# Tuning a nanobody against RNA methyltransferase E

The target is ribosomal RNA small subunit methyltransferase E from Spirochaetales: MKQFVLSYEPNANGIIRLYGGDYHYLIRVRRLKTGSSFTALLPGGAETRVKILSTVDNILIGQCEGAFAPSESALPPIILFQGLPKGTKMDLIVRQAAEGGVSEIIPFESEFSTAKLKGENSQAKMTRWERIIKEARQQSGSIIPTAVKPPCTVDGVLGYWGELKKARPGGVGLLLHQDPLDKGSFHDYLYNNPEFAALAVGPEGGFSPAEAARFMAAGFKPLVMGNTILRTETAALYGAAAIRIILLESSTWALKTPEPPPASGSAS

The starting binder is a 116-residue nanobody, numbered sequentially rather than by an antibody scheme: QLQLVESGGGLVQAGGSMRLSCAASGSFFFYDSGWHRQAPGKQRELVAAIFGGGTVYDDSVKGRFTISRDNTKNTVYLQMNSLKVEDTAVYYCARDLSQFIGKTYWGQGTQVTVSS

This is the structural model for those sequences.
């Protein structure tokens, strides 16, 4: 098959990342090399040319050239803001989020995190989490290229959330809170087909009252999952899964019904 | 309000060196970052980009320019060595908010002029 489909839209810098089966197909089977170009379809079906920039470490880094034809994903992105937990629990959260098709994972130091940020200590963690994501996607077959960002502060999370909302005003933020001050549900917050869904999960100790107030003032909707207390890694998985199922049921049943565009539509 | 602050431009003799800086306000990190340039009468072009797995350079600057970042200062740098007259351009920092929420922030542009 000569046609290659990208799983996401590139940004203005045009950088895309291909690995696993995609890398094997393009580099090992198609025998493309650094400096070669190939045609790819964007998720919306428009064509783009990709120049291969690097193939180091079994990752194809490419630059998409020409005008990018933006298209909306059929399923809104899911963004996980995770308060850093103890020990190796973050590795499990990252693995399960990648299996479940979470789009972005933003770890952060919350008040009750025992893990503290220390300068550029995040490089080894980033390398490990990126490898976990790669393995999880290969094993699960997820086409979502889940990304993890370096750990930041609560200020960083709220600043990032603010910019996401400016870029996509129809995005919804959910704050997973064990103290049921409000009675909202996932369905109540998600039924209007949001442009993206963000989930904020605290560490083992949860959010402090001051942190919870800051998230709510920034527009996060508080909710509780049932009447049981969940461990932080369980809450992250369960919350992300609930969001994904509600979005799938609310958007379109016929994700596999629409026929692919005919090849005759390859005009730029 | 997020702001990108570029600095380090100016006039330099051919063969000289210069470092551009692009600091972002705020406490969050960007996905990919890059430097673009636009010479008079030309289209803006990618010069270099930095991403989690490495760096990439336009062929015309390979071996002379180095992109780097310092996450503690939320800053991306372009070290330019062995400058040529054809490197004269306005240089723009471009920082991507998210891989999935398509939004790129641009610096105001900084002039680099290489005299012979």
């Amino acid at each position: 098959m000569k046609q290659f489909v990208l799983s996401y839209e590139p940004n203005a810098n045009g950088i895309i990342r291909l690995y696993g089966g995609d890398y094997h197909y393009l580099i090992r089977v198609r025998r493309l090399k650094t400096g070669s170009s190939f045609t790819a379809l964007l998720p919306g079906g428009a064509e783009t040319r990709v120049k291969i920039l690097s193939t180091v470490d079994n990752i194809l880094i490419g630059q998409c050239e020409g005008a990018f034809a933006p298209s909306e994903s059929a399923l809104p992105p899911i963004i996980l803001f995770q308060g850093l937990p103890k020990g190796t629990k973050m590795d499990l959260i990252v693995r399960q989020a990648a299996e479940g098709g979470v789009s972005e994972i933003i770890p952060f130091e919350s008040e009750f995190s025992t893990a503290k940020l220390k300068g550029e200590n995040s490089q080894a963690k980033m390398t490990r989490w990126e490898r976990i994501i790669k393995e999880a996607r290969q094993q699960s077959g997820s086409i979502i290229p889940t990304a993890v960002k370096p750990p930041c502060t609560v200020d960083g999370v709220l600043g990032y959330w603010g910019e996401l909302k400016k870029a996509r005003p129809g995005g919804v933020g959910l704050l997973l809170h064990q103290d049921p001050l409000d009675k909202g549900s996932f369905h109540d917050y998600l039924y209007n087909n949001p442009e993206f869904a963000a989930l904020a999960v605290g560490p083992e100790g949860g959010f402090s009252p001051a942190e919870a107030a800051r998230f709510m003032a920034a527009g996060f909707k508080p909710l509780v999952m049932g009447n049981t207390i969940l461990r932080t890694e369980t809450a992250a998985l369960y919350g992300a899964a609930a969001i994904r199922i509600i979005l799938l049921e609310s958007s379109t049943w016929a994700l596999k019904t629409p026929e692919p565009p005919p090849a005759s539509g390859s005009a730029s | 309000q997020l702001q990108l602050v570029e600095s380090g431009g100016g006039l330099v003799q051919a063969g000289g060196s210069m470092r551009l800086s692009c600091a972002a306000s705020g406490s969050f990190f960007f996905y990919d970052s890059g430097w673009h340039r636009q010479a008079p009468g030309k289209q803006r072009e990618l010069v270099a980009a930095i991403f989690g797995g490495g760096t990439v350079y336009d062929d015309s600057v390979k071996g002379r320019f180095t992109i780097s970042r310092d996450n503690t200062k939320n800053t991306v740098y372009l070290q330019m060595n062995s400058l040529k007259v054809e490197d004269t351009a306005v240089y723009y920092c471009a920082r991507d908010l998210s891989q999935f929420i398509g939004k790129t922030y641009w610096g105001q542009g900084t002039q680099v002029t290489v005299s012979s």

The target site includes a helix bearing Gly156, Gly159, Tyr160, Glu163 and Leu164, strands carrying Glu104 and Lys149, and neighbouring loops. All structures and binding effects here are computed, and none has been tested experimentally.

Each step modifies the reference, the best design so far. Changes carry forward only when they improve on it.

## Step 1: F28I/F51E

Binder Phe28, in CDR1, lies against the target helix, while Phe51, in CDR2, touches target Ile15, Arg17 and Ile61. Would you expect F28I/F51E to loosen the binder's hold?

Result: Yes, the predicted hold loosens, and no reliable pose emerges. Losing aromatic packing may be responsible, but neither change is isolated.

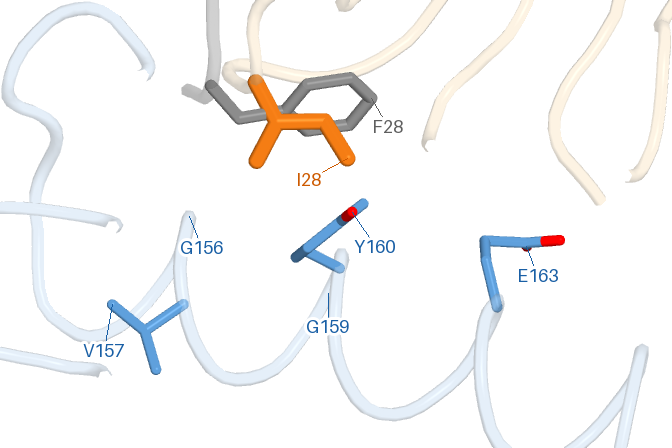
F28I, with the old side chain gray and the new orange, beside target Gly156, Gly159, Tyr160 and Glu163 in blue. The close-ups each come from a single predicted structure, whose polar contacts are dashed; the text goes by what most predictions agree on, which may be fewer bonds.

## Step 2: F28Y/S33A

Binder Phe28 covers target Gly156, Gly159, Tyr160 and Glu163, while Ser33, also in CDR1, grazes target Asn13. How does F28Y/S33A alter recognition?

Result: Predicted recognition worsens, and the binder's placement becomes uncertain. Tyrosine's hydroxyl may suit the helix face poorly, though Ala33 could equally be responsible.

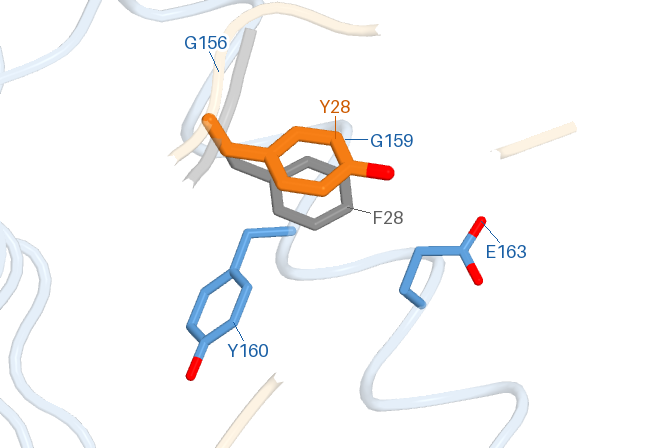
F28Y beside target Gly156, Gly159, Tyr160 and Glu163.

## Step 3: A94N

Binder Ala94, at the base of CDR3, just reaches target Asn13. Determine whether binding rises after A94N.

Result: No, predicted binding falls sharply. There is no dependable pose to inspect, but the larger, polar asparagine may disturb the loop's footing.

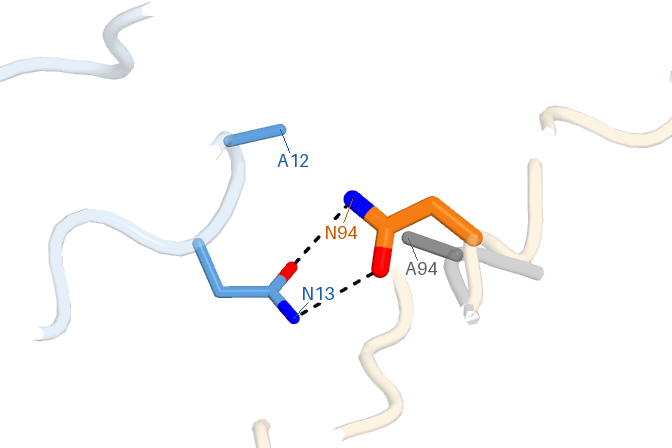
A94N beside target Ala12 and Asn13.

## Step 4: F30S/S98H

Binder Phe30, in CDR1, brushes target Lys149, and Ser98, in CDR3, hydrogen-bonds to target Glu104. Is F30S/S98H an upgrade over the reference?

Result: No, it is a large predicted downgrade, leaving the pose unresolved. Histidine may crowd a space that fits serine, or CDR1 may need its phenylalanine.

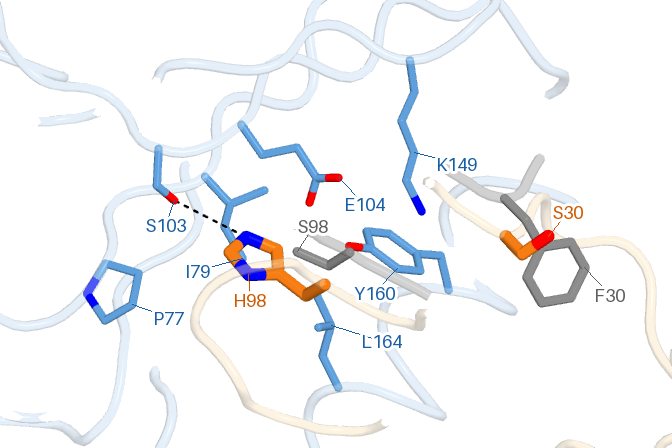
F30S/S98H amid target residues including Glu104, Lys149 and Tyr160.

## Step 5: Y105K

Binder Tyr105, in CDR3, rests against target Glu163 and hydrogen-bonds to it. Would ordering Y105K give you a better binder?

Result: No, a worse binder is predicted, with no trustworthy pose. Lysine offers a complementary charge, but its flexible chain probably cannot replace the ring's packing and well-placed hydroxyl.

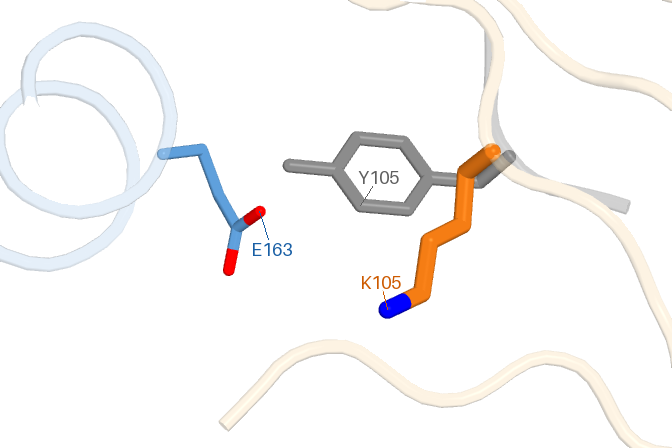
Y105K beside target Glu163.

## Step 6: G102R

Binder Gly102, in CDR3, makes only glancing contact with target Arg168. Is G102R good or bad for binding?

Result: Good, by prediction, so G102R joins the reference. Arg102 also merely skims target Arg168. The pose shifts, bringing binder Asn71 against target Pro150, while binder Leu2 and Phe100 lose packing with target Glu163 and Ile144, respectively. These contacts do not explain the gain.

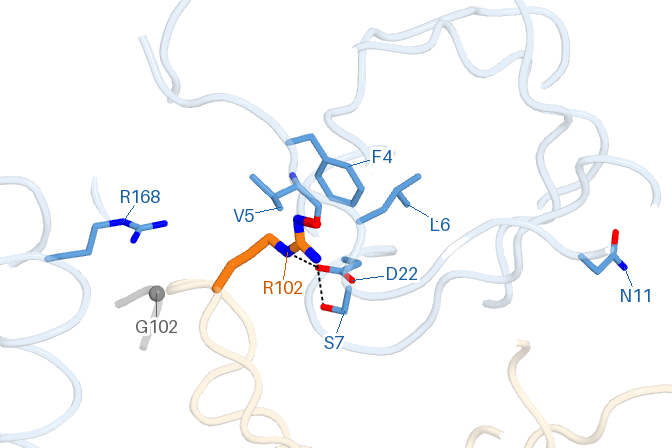
G102R with target residues including Asn11, Asp22 and Arg168.

## Step 7: Y31D

Binder Tyr31, in CDR1, leans on target Ala147. Would you expect Y31D to loosen the hold?

Result: No, the predicted hold is about the same, so the reference stays. In a shifted pose, Asp31 forms a salt bridge with target Lys149 but approaches the negatively charged target Glu104. Attraction and repulsion may cancel, although other contacts also rearrange.

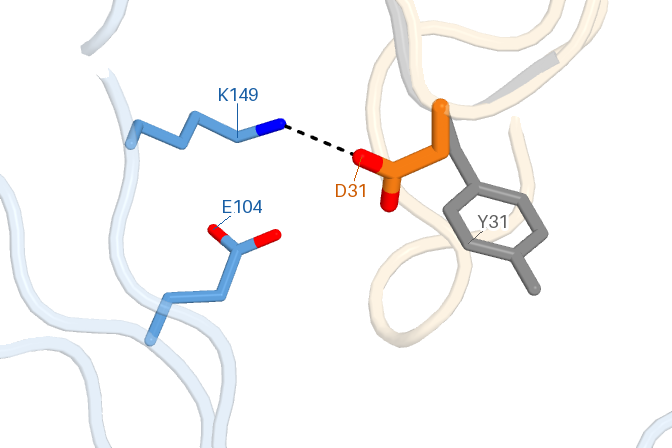
Y31D beside target Glu104 and Lys149, with the old binder laid onto the new pose.

## Step 8: Y31D/G53S

Binder Tyr31 still touches target Ala147, and Gly53, in CDR2, grazes target Glu130. How does Y31D/G53S alter recognition?

Result: Predicted recognition improves, and both changes are kept. Asp31 sits near target Glu104 without the salt bridge, and Ser53 finds no consistent partner. The pose shifts, settling binder Phe100 against target Ile144 and binder Ile101 against target Pro77. Since Y31D alone is neutral, G53S probably contributes, perhaps indirectly by restricting CDR2's flexibility.

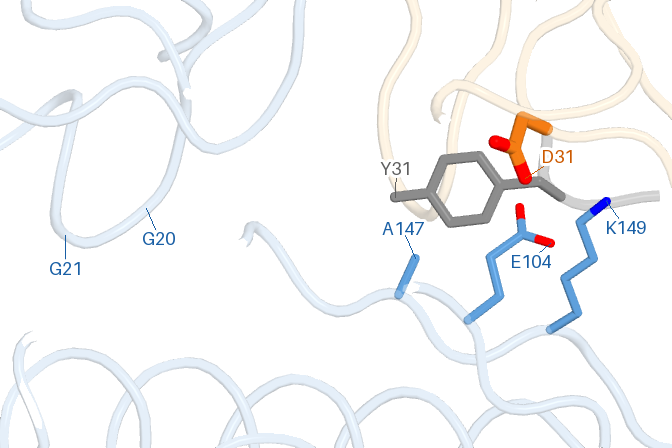
Y31D beside target Glu104, Ala147 and Lys149.

## Step 9: I101L

Binder Ile101, in CDR3, nestles among target Pro77, Leu164, Arg168 and Phe196. Determine whether binding rises after I101L.

Result: No, predicted binding drops steeply. Leu101 loses target Pro77, keeps the others and adds a backbone hydrogen bond to Arg168. Elsewhere, binder Phe29 loses its hydrogen bond to target Lys149, and binder Phe51 leaves target Arg17. Isoleucine's branching may fit better, but the contacts hardly explain so large a drop.

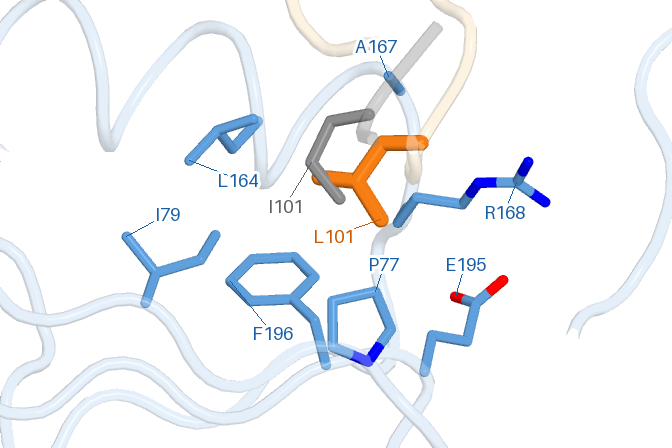
I101L among target Pro77, Leu164, Arg168 and Phe196.

## Step 10: D31L

Binder Asp31 lies near the like charge of target Glu104. Is D31L an upgrade over the reference?

Result: Yes, it is a predicted upgrade and is kept. Leu31 meets target Tyr160. As the pose shifts, binder Ser27 engages target Asp155 and binder Phe30 reaches target Ile106, while backbone hydrogen bonds to target Lys149 and binder Ile101's contact with target Pro77 disappear. Trading repulsion for hydrophobic packing probably helps, and leucine may fit here better than the original tyrosine.

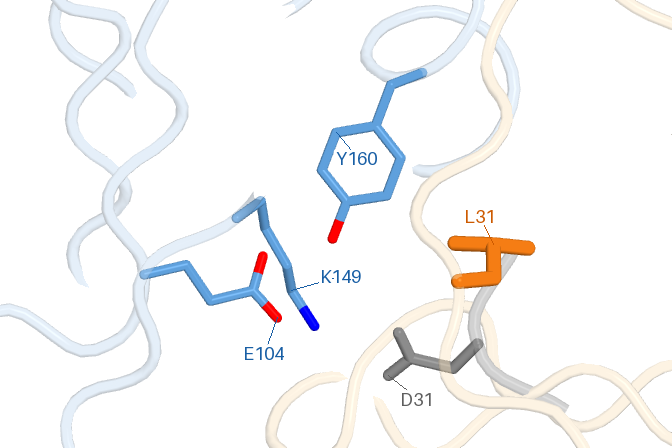
D31L beside target Glu104, Lys149 and Tyr160.

## Step 11: L97H

Binder Leu97, in CDR3, presses against target Tyr160, Glu163 and Leu164, with a backbone hydrogen bond to Tyr160. Would ordering L97H give you a better binder?

Result: No, a far worse binder is expected, and it cannot be placed reliably. A polar ring probably suits this largely hydrophobic patch poorly.

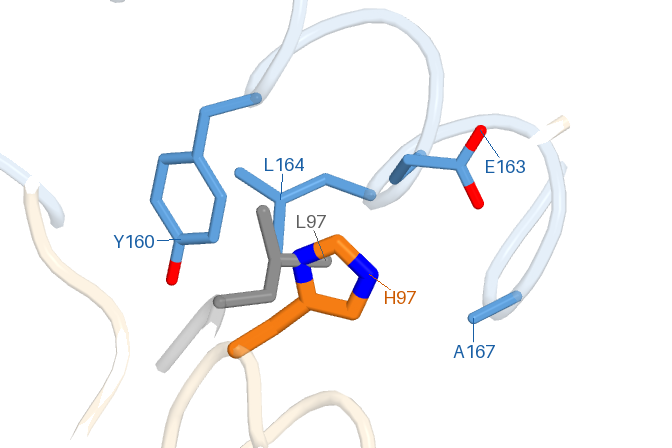
L97H beside target Tyr160, Glu163 and Leu164.

## Step 12: D32E

Binder Asp32, in CDR1, forms a salt bridge with target Lys149. Is D32E good or bad for binding?

Result: Very bad, by prediction. Glu32 gives up the bridge and hydrogen-bonds to target Asn11. Backbone bonds to target Lys149 return, but contacts with target Asp155 and Ile106 are lost. The extra methylene probably puts the charge out of position.

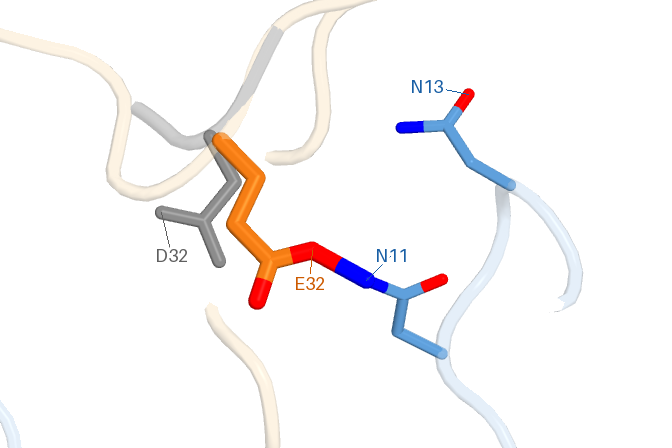
D32E beside target Asn11 and Asn13, with the old binder laid onto the new pose.

## Step 13: F28H

Binder Phe28 still covers target Gly156, Gly159, Tyr160 and Glu163. Would you expect F28H to loosen the hold?

Result: Yes, the predicted hold loosens greatly. His28 makes no lasting target contact, and binder Phe29 and Phe30 lose some of their former packing. The glycines leave a flat helix face that seems to prefer a nonpolar cover.

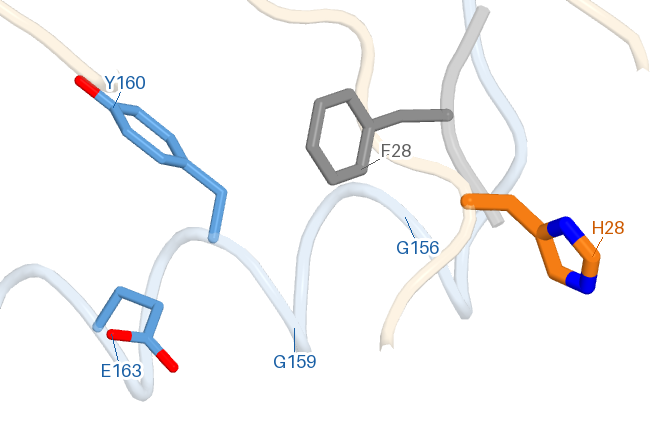
F28H beside target Gly156, Gly159, Tyr160 and Glu163.

## Step 14: F28I

Binder Phe28 spans the same target helix face, from Gly156 to Glu163. How does F28I alone alter recognition?

Result: Predicted recognition is essentially unchanged, so Phe28 stays. Ile28 retains target Gly159 and Tyr160, though binder Ser27 loses its hydrogen bond to target Asp155. Hydrophobicity seems to matter more than aromaticity here. This casts suspicion on F51E in step 1, although that reference differs.

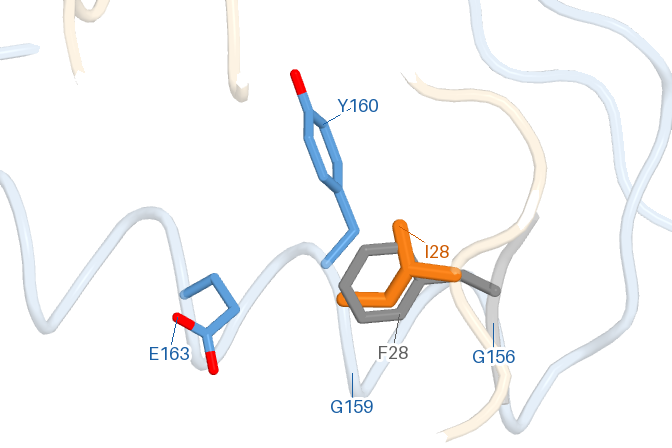
F28I beside target Gly159 and Tyr160, with the old binder laid onto the new pose.

## The resulting design

The best design carries Y31L/G53S/G102R and is predicted to bind far better than the start, with a confidently modelled interface: QLQLVESGGGLVQAGGSMRLSCAASGSFFFLDSGWHRQAPGKQRELVAAIFGSGTVYDDSVKGRFTISRDNTKNTVYLQMNSLKVEDTAVYYCARDLSQFIRKTYWGQGTQVTVSS

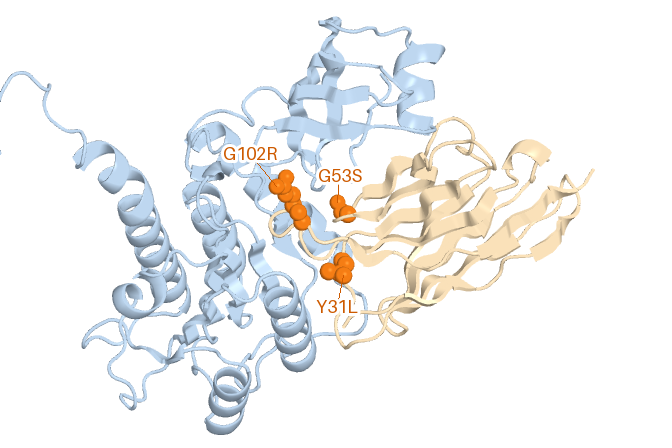
The final complex, with the target pale blue, the binder pale orange and the changed side chains as orange spheres.

## What this target wants

The predictions favor hydrophobic cover along the target helix: binder Phe28 or Ile28 over the glycine face, Leu31 and Leu97 against target Tyr160, and Ile101 against target Leu164 and Phe196. Binder Phe29 and Phe30 extend this cover to target Pro150 and Cys152, and binder Phe100 to target Pro77 and Pro145.

The favored polar contacts pair binder Asp32 with target Lys149, Ser98 with target Glu104, and Tyr105 with target Glu163. In the final model, binder Ser53 also hydrogen-bonds to target Glu130, and binder Arg102 to the backbone of target Pro10.

The predictions disfavor histidine at binder positions 28 and 97, asparagine at 94 and lysine at 105. They also warn against assuming that similar residues are interchangeable, since both I101L and D32E sharply weaken modelled binding.